# Shaping a minibinder against an mRNA interferase

Our target was an mRNA interferase from Bacteroidota. The site was a largely oily surface, where a loop rich in leucine and isoleucine lay alongside strands and a helix near the end of the chain.

Target sequence: MVTKPFEIYLANLNQKKGHEVGKTRPVVVVHSQLIEGLLTTSMICPITTQLSSATLLRVHIPFQDAATTGLSGPSDVIVDQIRSIDNQRLIKKLGELPSAQAEQLQKNLQTILAV

The starting binder, 94 residues long: LLVKGILRQIKEQKEAKPLPEDASPADKKKYKFLMDALEILIEPEKLSEEEAREKIRRFEAIANDESLSELVRKRAKQFIELTKELIRQRRAAQ

Predicted structure:
Amino acid sequence: MVTKPFEIYLANLNQKKGHEVGKTRPVVVVHSQLIEGLLTTSMICPITTQLSSATLLRVHIPFQDAATTGLSGPSDVIVDQIRSIDNQRLIKKLGELPSAQAEQLQKNLQTILAV
Amino acid sequence: LLVKGILRQIKEQKEAKPLPEDASPADKKKYKFLMDALEILIEPEKLSEEEAREKIRRFEAIANDESLSELVRKRAKQFIELTKELIRQRRAAQ
């Protein structure tokens, strides 16, 4: 399996910490396309329907993009919960993050990880 | 998507969990290729010209290895060109 940046997958996240909804949820891939095919893991950010106004830590995905994203409702990318997961935990591809949200996610990641 | 912080996390994770001794030859080749590629992407300025040319030779070996997938061989060709461009930019700065 080869994952590409900004693809959205349904994933099994059984190794949760505290506030996460357990079991399965959508995730967005955030590692570089230049190293595709060289990994057995994917760097991901979880996606939640528990929306927040925290703009640096969240990227909002409106429901109007559902044909592209495959999501069932308005959602947030949880940027500060970036983590590595085994590709075997990826169940199915749901879609892709639209370009505007992908650009915002990249900016947020660069800000959070620069220090 | 090129976020150096993510690339550093990937590199650190792979260094902390090296391949088992019974890993396939293809997985060992891909691991070494990945580590060479990450060094170029994260801190290309720390590579000497000699180190960069040695990486090109290793990438050429990957690009010509028919036991590896077409995607891996294509990435190796891309890193050959990227690394040659880094060398050209250094020489132009003289």

Every structure and binding effect here was computed, and none was measured in a laboratory.

At the outset, the binder's N-terminus lay against target Pro5, Phe6 and Val30, its first helix covered target Met43, and its second and fourth helices met the target loop from Gln33 to Leu39. Each step swapped binder residues in the working design, the best one so far. Both chains had a Leu34 and a Leu38, so keep track of whose is whose.

## Aspartate for Gln13, alanine for Leu38, tyrosine for Leu41

With aspartate in place of Gln13, alanine in place of Leu38 and tyrosine in place of Leu41, predicted binding was greatly reduced. The original residues had hydrogen-bonded to target Ser84 and touched target Ile35 and Leu34, respectively. No reliable complex emerged, and we cannot single out one swap.

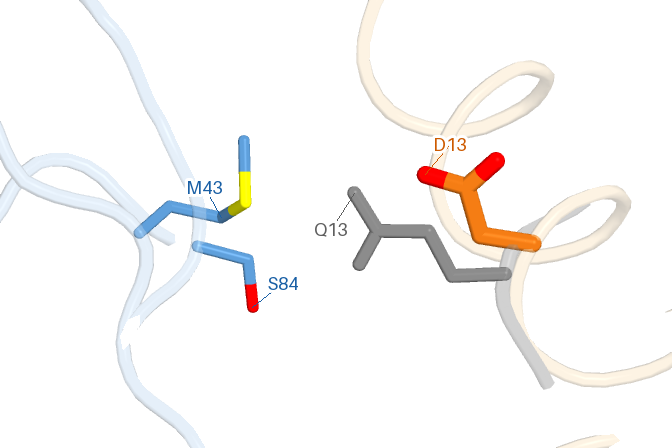
Aspartate (orange) in place of binder Gln13 (gray), with target Met43 and Ser84 in blue. Each close-up shows one of several predicted models, with close polar atoms joined by dashes; a bond that most other predictions lack is treated as absent in the text.

## Glutamate for Ile10 and Leu34, isoleucine for Phe33

Here's the takeaway for glutamate in place of both Ile10 and Leu34, with isoleucine in place of Phe33: modelled binding deteriorated badly. Binder Ile10 had covered target Met43, while the other two met target Ile35, Leu38 and Leu39 between them. Burying two charges there was probably costly.

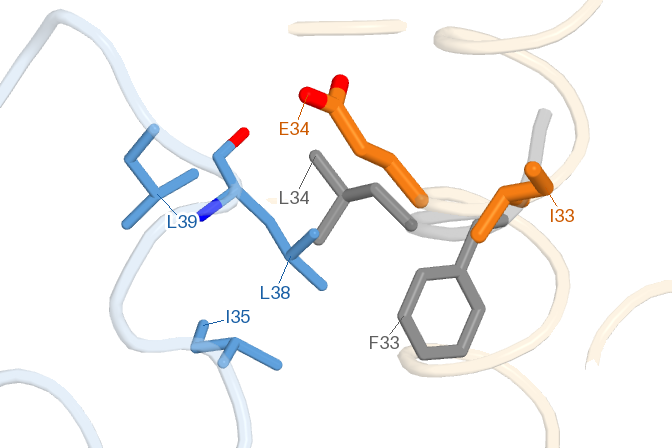
Glutamate and isoleucine in place of binder Leu34 and Phe33, with target Ile35, Leu38 and Leu39.

## Phenylalanine for Leu1, valine for Ile6 and Lys30

Next came phenylalanine in place of Leu1 and valine in place of both Ile6 and Lys30: a predicted improvement on the working design. The ring kept leucine's contacts and added target His31. Binder Val6 touched only target His31 and Met43, giving up several oily neighbours, and binder Val30 stayed against target Leu38. The larger ring may have helped, but no swap was tested alone. All three were carried forward.

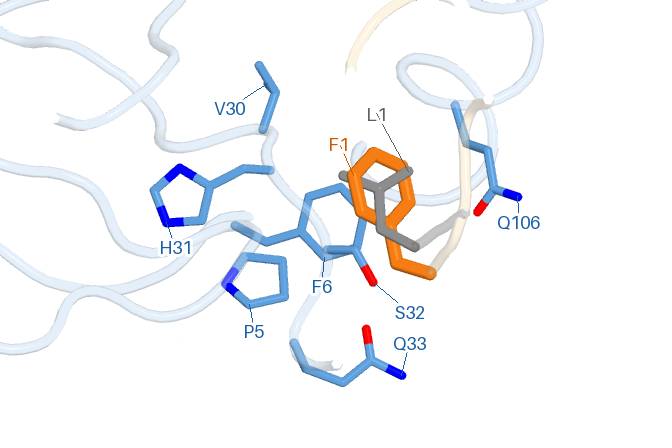
Phenylalanine in place of binder Leu1, with target Pro5, Phe6, Val30, His31 and Gln106.

## Histidine for Arg75

For histidine in place of Arg75, the predicted outlook was strongly negative. From the fourth helix, arginine had formed a salt bridge with target Glu36 and hydrogen bonds to the backbone of target Gln33 and Glu36. Shorter and mostly uncharged, histidine apparently could not compensate in this setting.

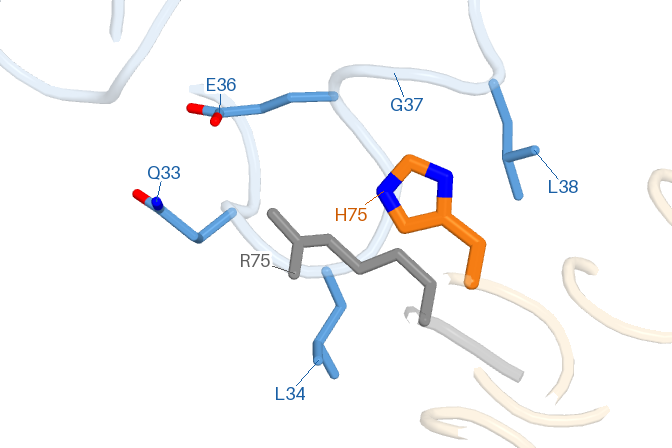
Histidine in place of binder Arg75, with target Gln33, Leu34 and Glu36.

## Asparagine for Val3

Once asparagine stood in place of Val3, computed affinity was far lower. This valine in the N-terminal loop had nestled against Gln106, Leu109 and Gln110 of the target helix. An amide, which prefers water or hydrogen-bond partners, likely suited that spot poorly.

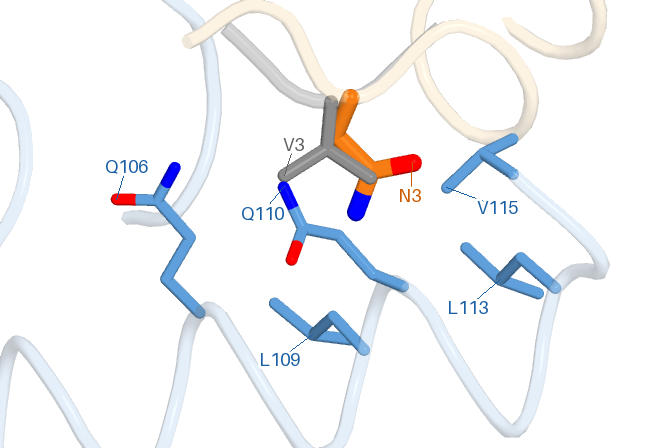
Asparagine in place of binder Val3, with target Gln106, Leu109 and Gln110.

## Isoleucine for Leu2

Isoleucine in place of Leu2 appeared beneficial to predicted binding. Leucine had only grazed target Leu34, Gln106 and Gln110, whereas isoleucine settled onto target Leu34. Branching closer to the backbone perhaps steadied the binder's loop. This swap joined the working design.

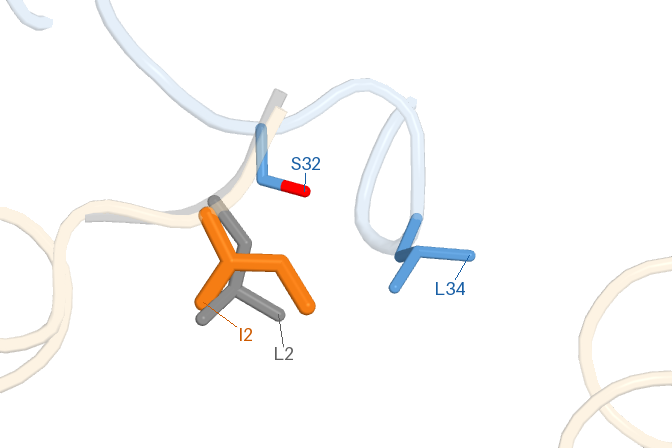
Isoleucine in place of binder Leu2, with target Ser32 and Leu34.

## Isoleucine for Val6, threonine for Val72, histidine for Arg75

With isoleucine in place of Val6, threonine in place of Val72 and histidine in place of Arg75, expected binding was sharply reduced. Binder Val6 had touched target His31 and Met43, and binder Val72 target Leu38. The variant had no dependable placement; the histidine, already harmful alone, may have contributed.

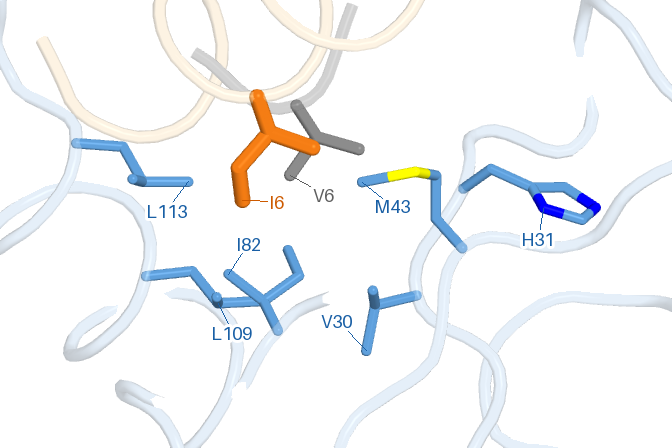
Isoleucine in place of binder Val6, with target Val30, His31 and Met43.

## Leucine for Phe33, threonine for Val72, histidine for Arg75

The takeaway for leucine in place of Phe33, threonine in place of Val72 and histidine in place of Arg75 was that predicted binding deteriorated severely. Binder Phe33 and Val72 had both leaned on target Leu38. A hydroxyl beside that leucine possibly compounded the loss of arginine's salt bridge.

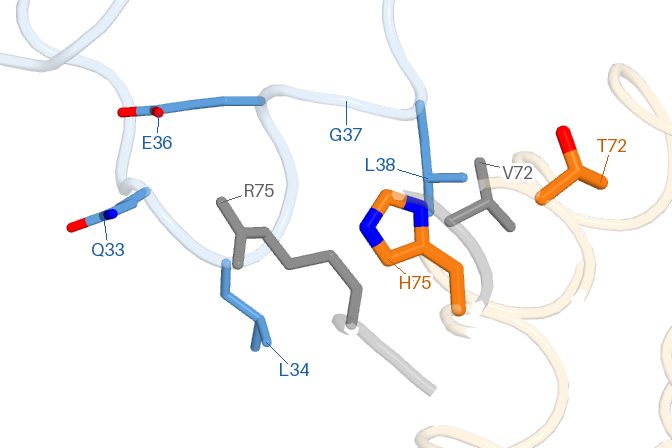
Histidine and threonine in place of binder Arg75 and Val72, with target Glu36 and Leu38.

## Leucine for Phe1, isoleucine for Val6, methionine for Leu34

Then came leucine in place of Phe1, isoleucine in place of Val6 and methionine in place of Leu34: a large computed regression. Two swaps reverted the residues touching target His31, and the third put a more flexible chain where leucine had met target Ile35, Leu38 and Leu39. Their effects could not be separated.

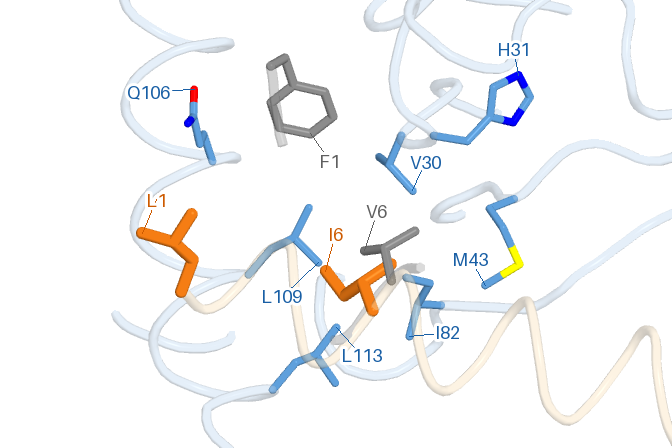
Leucine and isoleucine in place of binder Phe1 and Val6, with target Val30, His31 and Met43.

## Serine for Ile10, phenylalanine for Leu38, lysine for Leu41

For serine in place of Ile10, phenylalanine in place of Leu38 and lysine in place of Leu41, the modelled outlook was very poor. Binder Ile10 had contacted target Leu39 and Met43, and the two leucines target Ile35 and Leu34. Serine and lysine presumably covered those greasy surfaces badly, and the ring may have added strain.

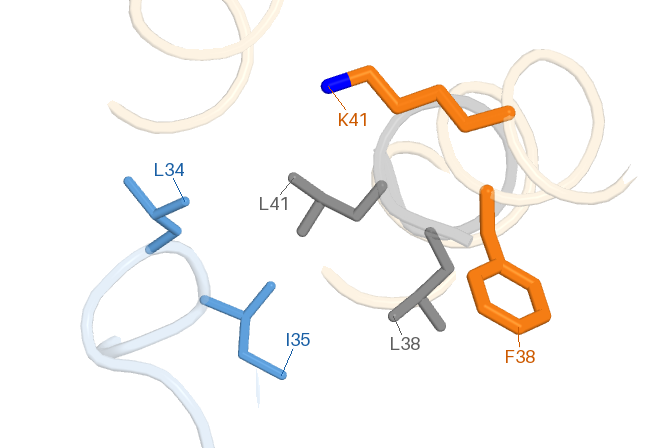
Lysine and phenylalanine in place of binder Leu41 and Leu38, with target Leu34 and Ile35.

## Valine for Arg8, leucine for Phe33, histidine for Arg75

Once we had valine in place of Arg8, leucine in place of Phe33 and histidine in place of Arg75, predicted affinity was far higher. Histidine gave up the salt bridge but hydrogen-bonded to the backbone of target Leu34 and Gly37, lying against both and against target Ile35 and Leu38. Binder Leu33 still met target Leu38, and binder Phe79 gained target Ile35. Arg8's hydrogen bond to the backbone of target Val115 vanished, as did contacts from binder Ile10, Leu38 and Leu71 to target Leu39, Ile35 and Val2.

Remember that the same leucine and histidine had fared badly alongside binder Thr72 and Arg8. Their value evidently depended on keeping Val72, gaining Val8, or both. Val8 made no lasting target contact, so the contacts cannot explain its part. All three swaps were kept.

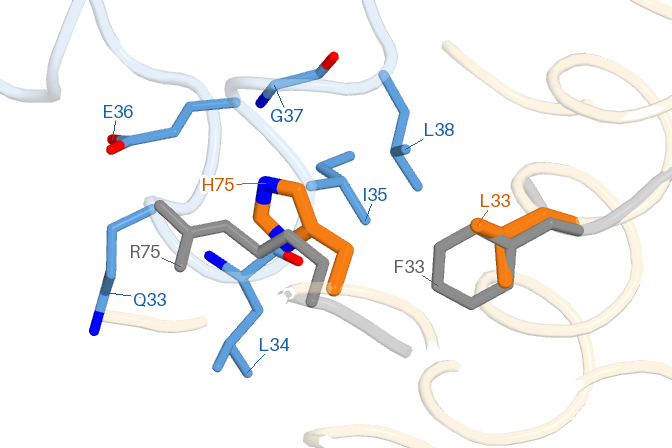
Histidine and leucine in place of binder Arg75 and Phe33, with target Gln33 through Leu38.

## Phenylalanine for Leu38

Phenylalanine in place of Leu38 appeared highly detrimental to modelled binding. Either side chain in this second-helix position merely brushed target Ile35. However, binder His75 lost its hold on target Gly37 and bonded to the backbone of target Glu36, suggesting that the bulk disturbed the fit indirectly.

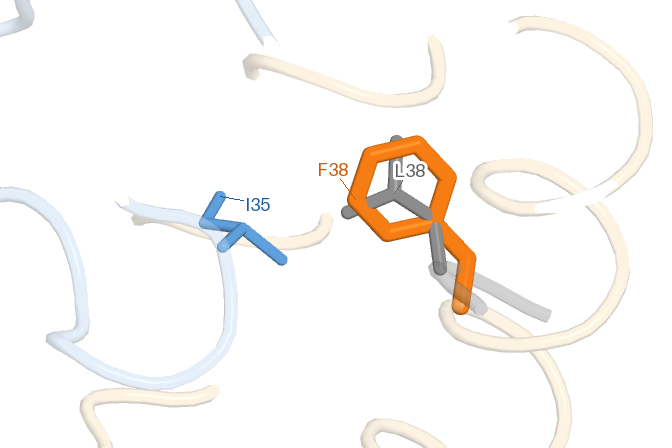
Phenylalanine in place of binder Leu38, with target Ile35.

## Tyrosine for Phe1, phenylalanine for Leu33, methionine for Leu71

With tyrosine in place of Phe1, phenylalanine in place of Leu33 and methionine in place of Leu71, predicted binding was much reduced. The old residues had sat by target Phe6, Leu38 and Gly37, respectively. Each replacement was larger or longer, so crowding is plausible, though no trustworthy complex was there to show it.

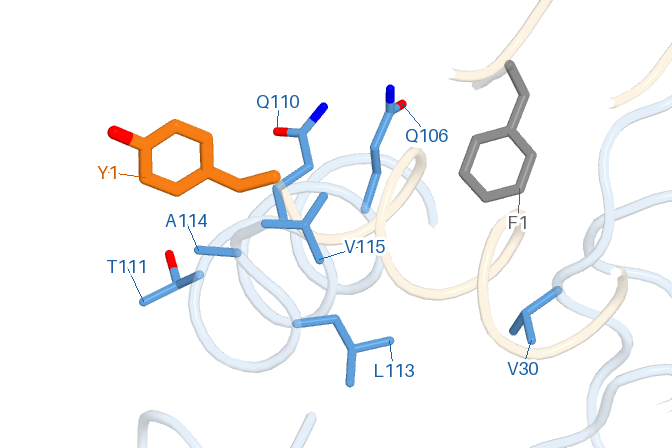
Tyrosine in place of binder Phe1, with target Val30, Gln106 and Gln110.

## Glutamine for Phe1, leucine for Gln9, lysine for Ile10

Here's the takeaway for glutamine in place of Phe1, leucine in place of Gln9 and lysine in place of Ile10: computed binding fell steeply. Binder Gln9 and Ile10 had shared target Met43. Bringing a charge there, while removing the ring from target Pro5, Phe6 and Val30, probably weakened two hydrophobic patches at once.

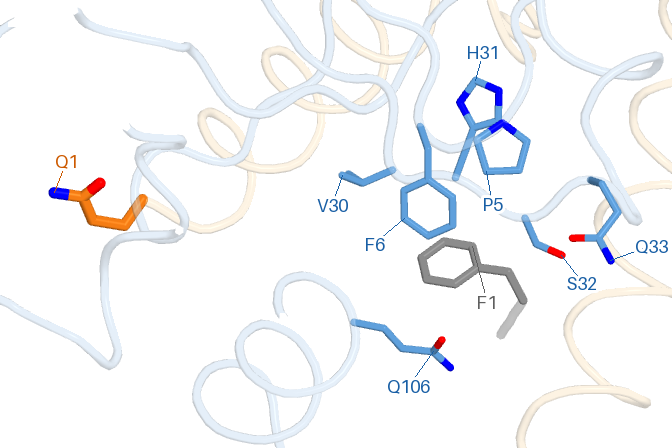
Glutamine in place of binder Phe1, with target Pro5, Phe6, Val30 and His31.

## Tyrosine for Leu71

This step put tyrosine in place of Leu71: a major predicted regression from the working design. The fourth-helix leucine had rested on target Gly37. Since glycine has no side chain, that meant lying close to backbone, perhaps too close for a ring.

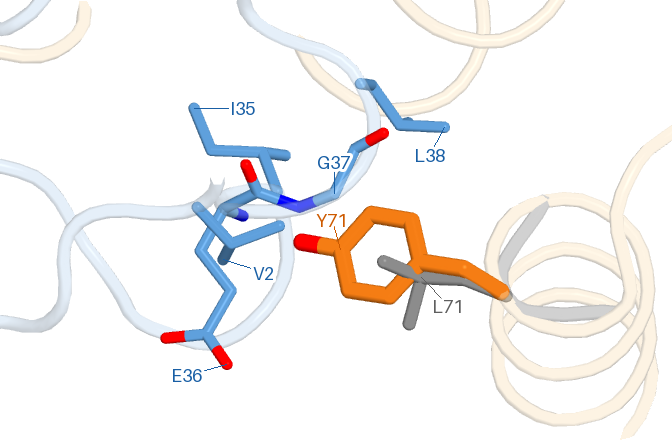
Tyrosine in place of binder Leu71, with target Val2, Glu36 and Gly37.

## Phenylalanine for Gly5

Once phenylalanine was in place of Gly5, expected affinity was lower. The ring reached from the first helix onto target Leu113 and Val115, which glycine had scarcely touched. Binder Val6 and Ile10 regained target His31 and Leu39, while binder Gln9 lost target Met43. Those mostly added contacts do not readily explain the decline.

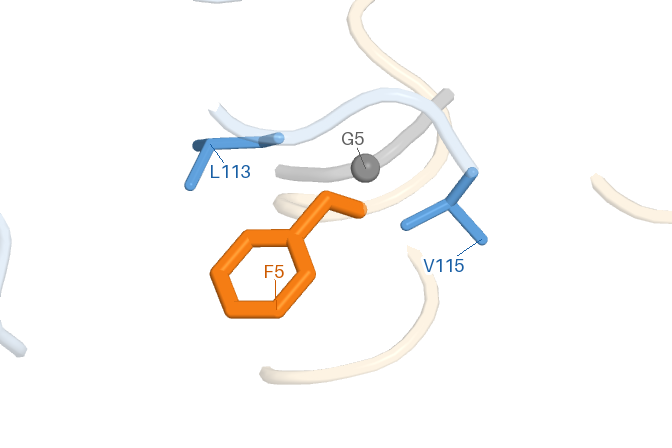
Phenylalanine in place of binder Gly5, with target Leu113 and Val115.

## What this target wants from a binder

The best design came from the eleventh step and was predicted to bind far better than the start. It carried the new residues Phe1, Ile2, Val6, Val8, Val30, Leu33 and His75.

Final sequence: FIVKGVLVQIKEQKEAKPLPEDASPADKKVYKLLMDALEILIEPEKLSEEEAREKIRRFEAIANDESLSELVRKHAKQFIELTKELIRQRRAAQ

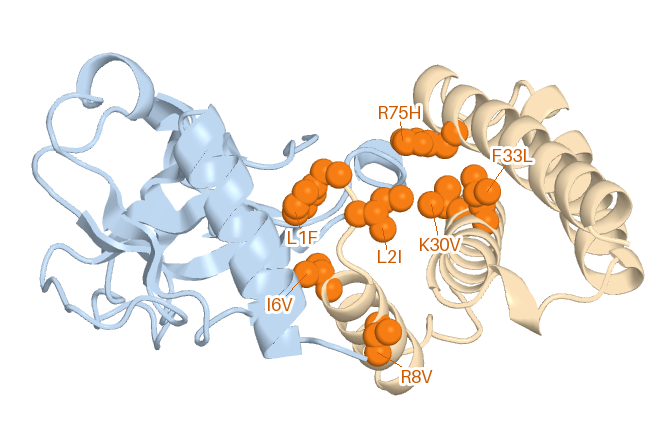
The whole final complex, target pale blue and binder pale orange, with side chains that differ from the start as orange spheres.

The predictions favored a hydrophobic binder N-terminus: phenylalanine at position 1 against target Pro5, Phe6, Val30 and His31, its backbone bonded to target Ser32 and Gln33, followed by branched Ile2 and Val3. Along the first helix, they favored binder Val6, Gln9 and Ile10 around target Met43, with Gln13 hydrogen-bonding to target Ser84.

Over the target loop, they favored aliphatic side chains at binder positions 30, 33, 34, 41 and 71, plus Phe79. Binder His75 suited that loop's backbone, but was favored only in company with Val8, Leu33 and Val72.

They disfavored a polar residue at binder position 3 and the aromatic rings tried at 5, 38 and 71. On the less direct evidence of combined swaps, they also argued against charged or polar side chains at 1, 10, 34, 41 and 72.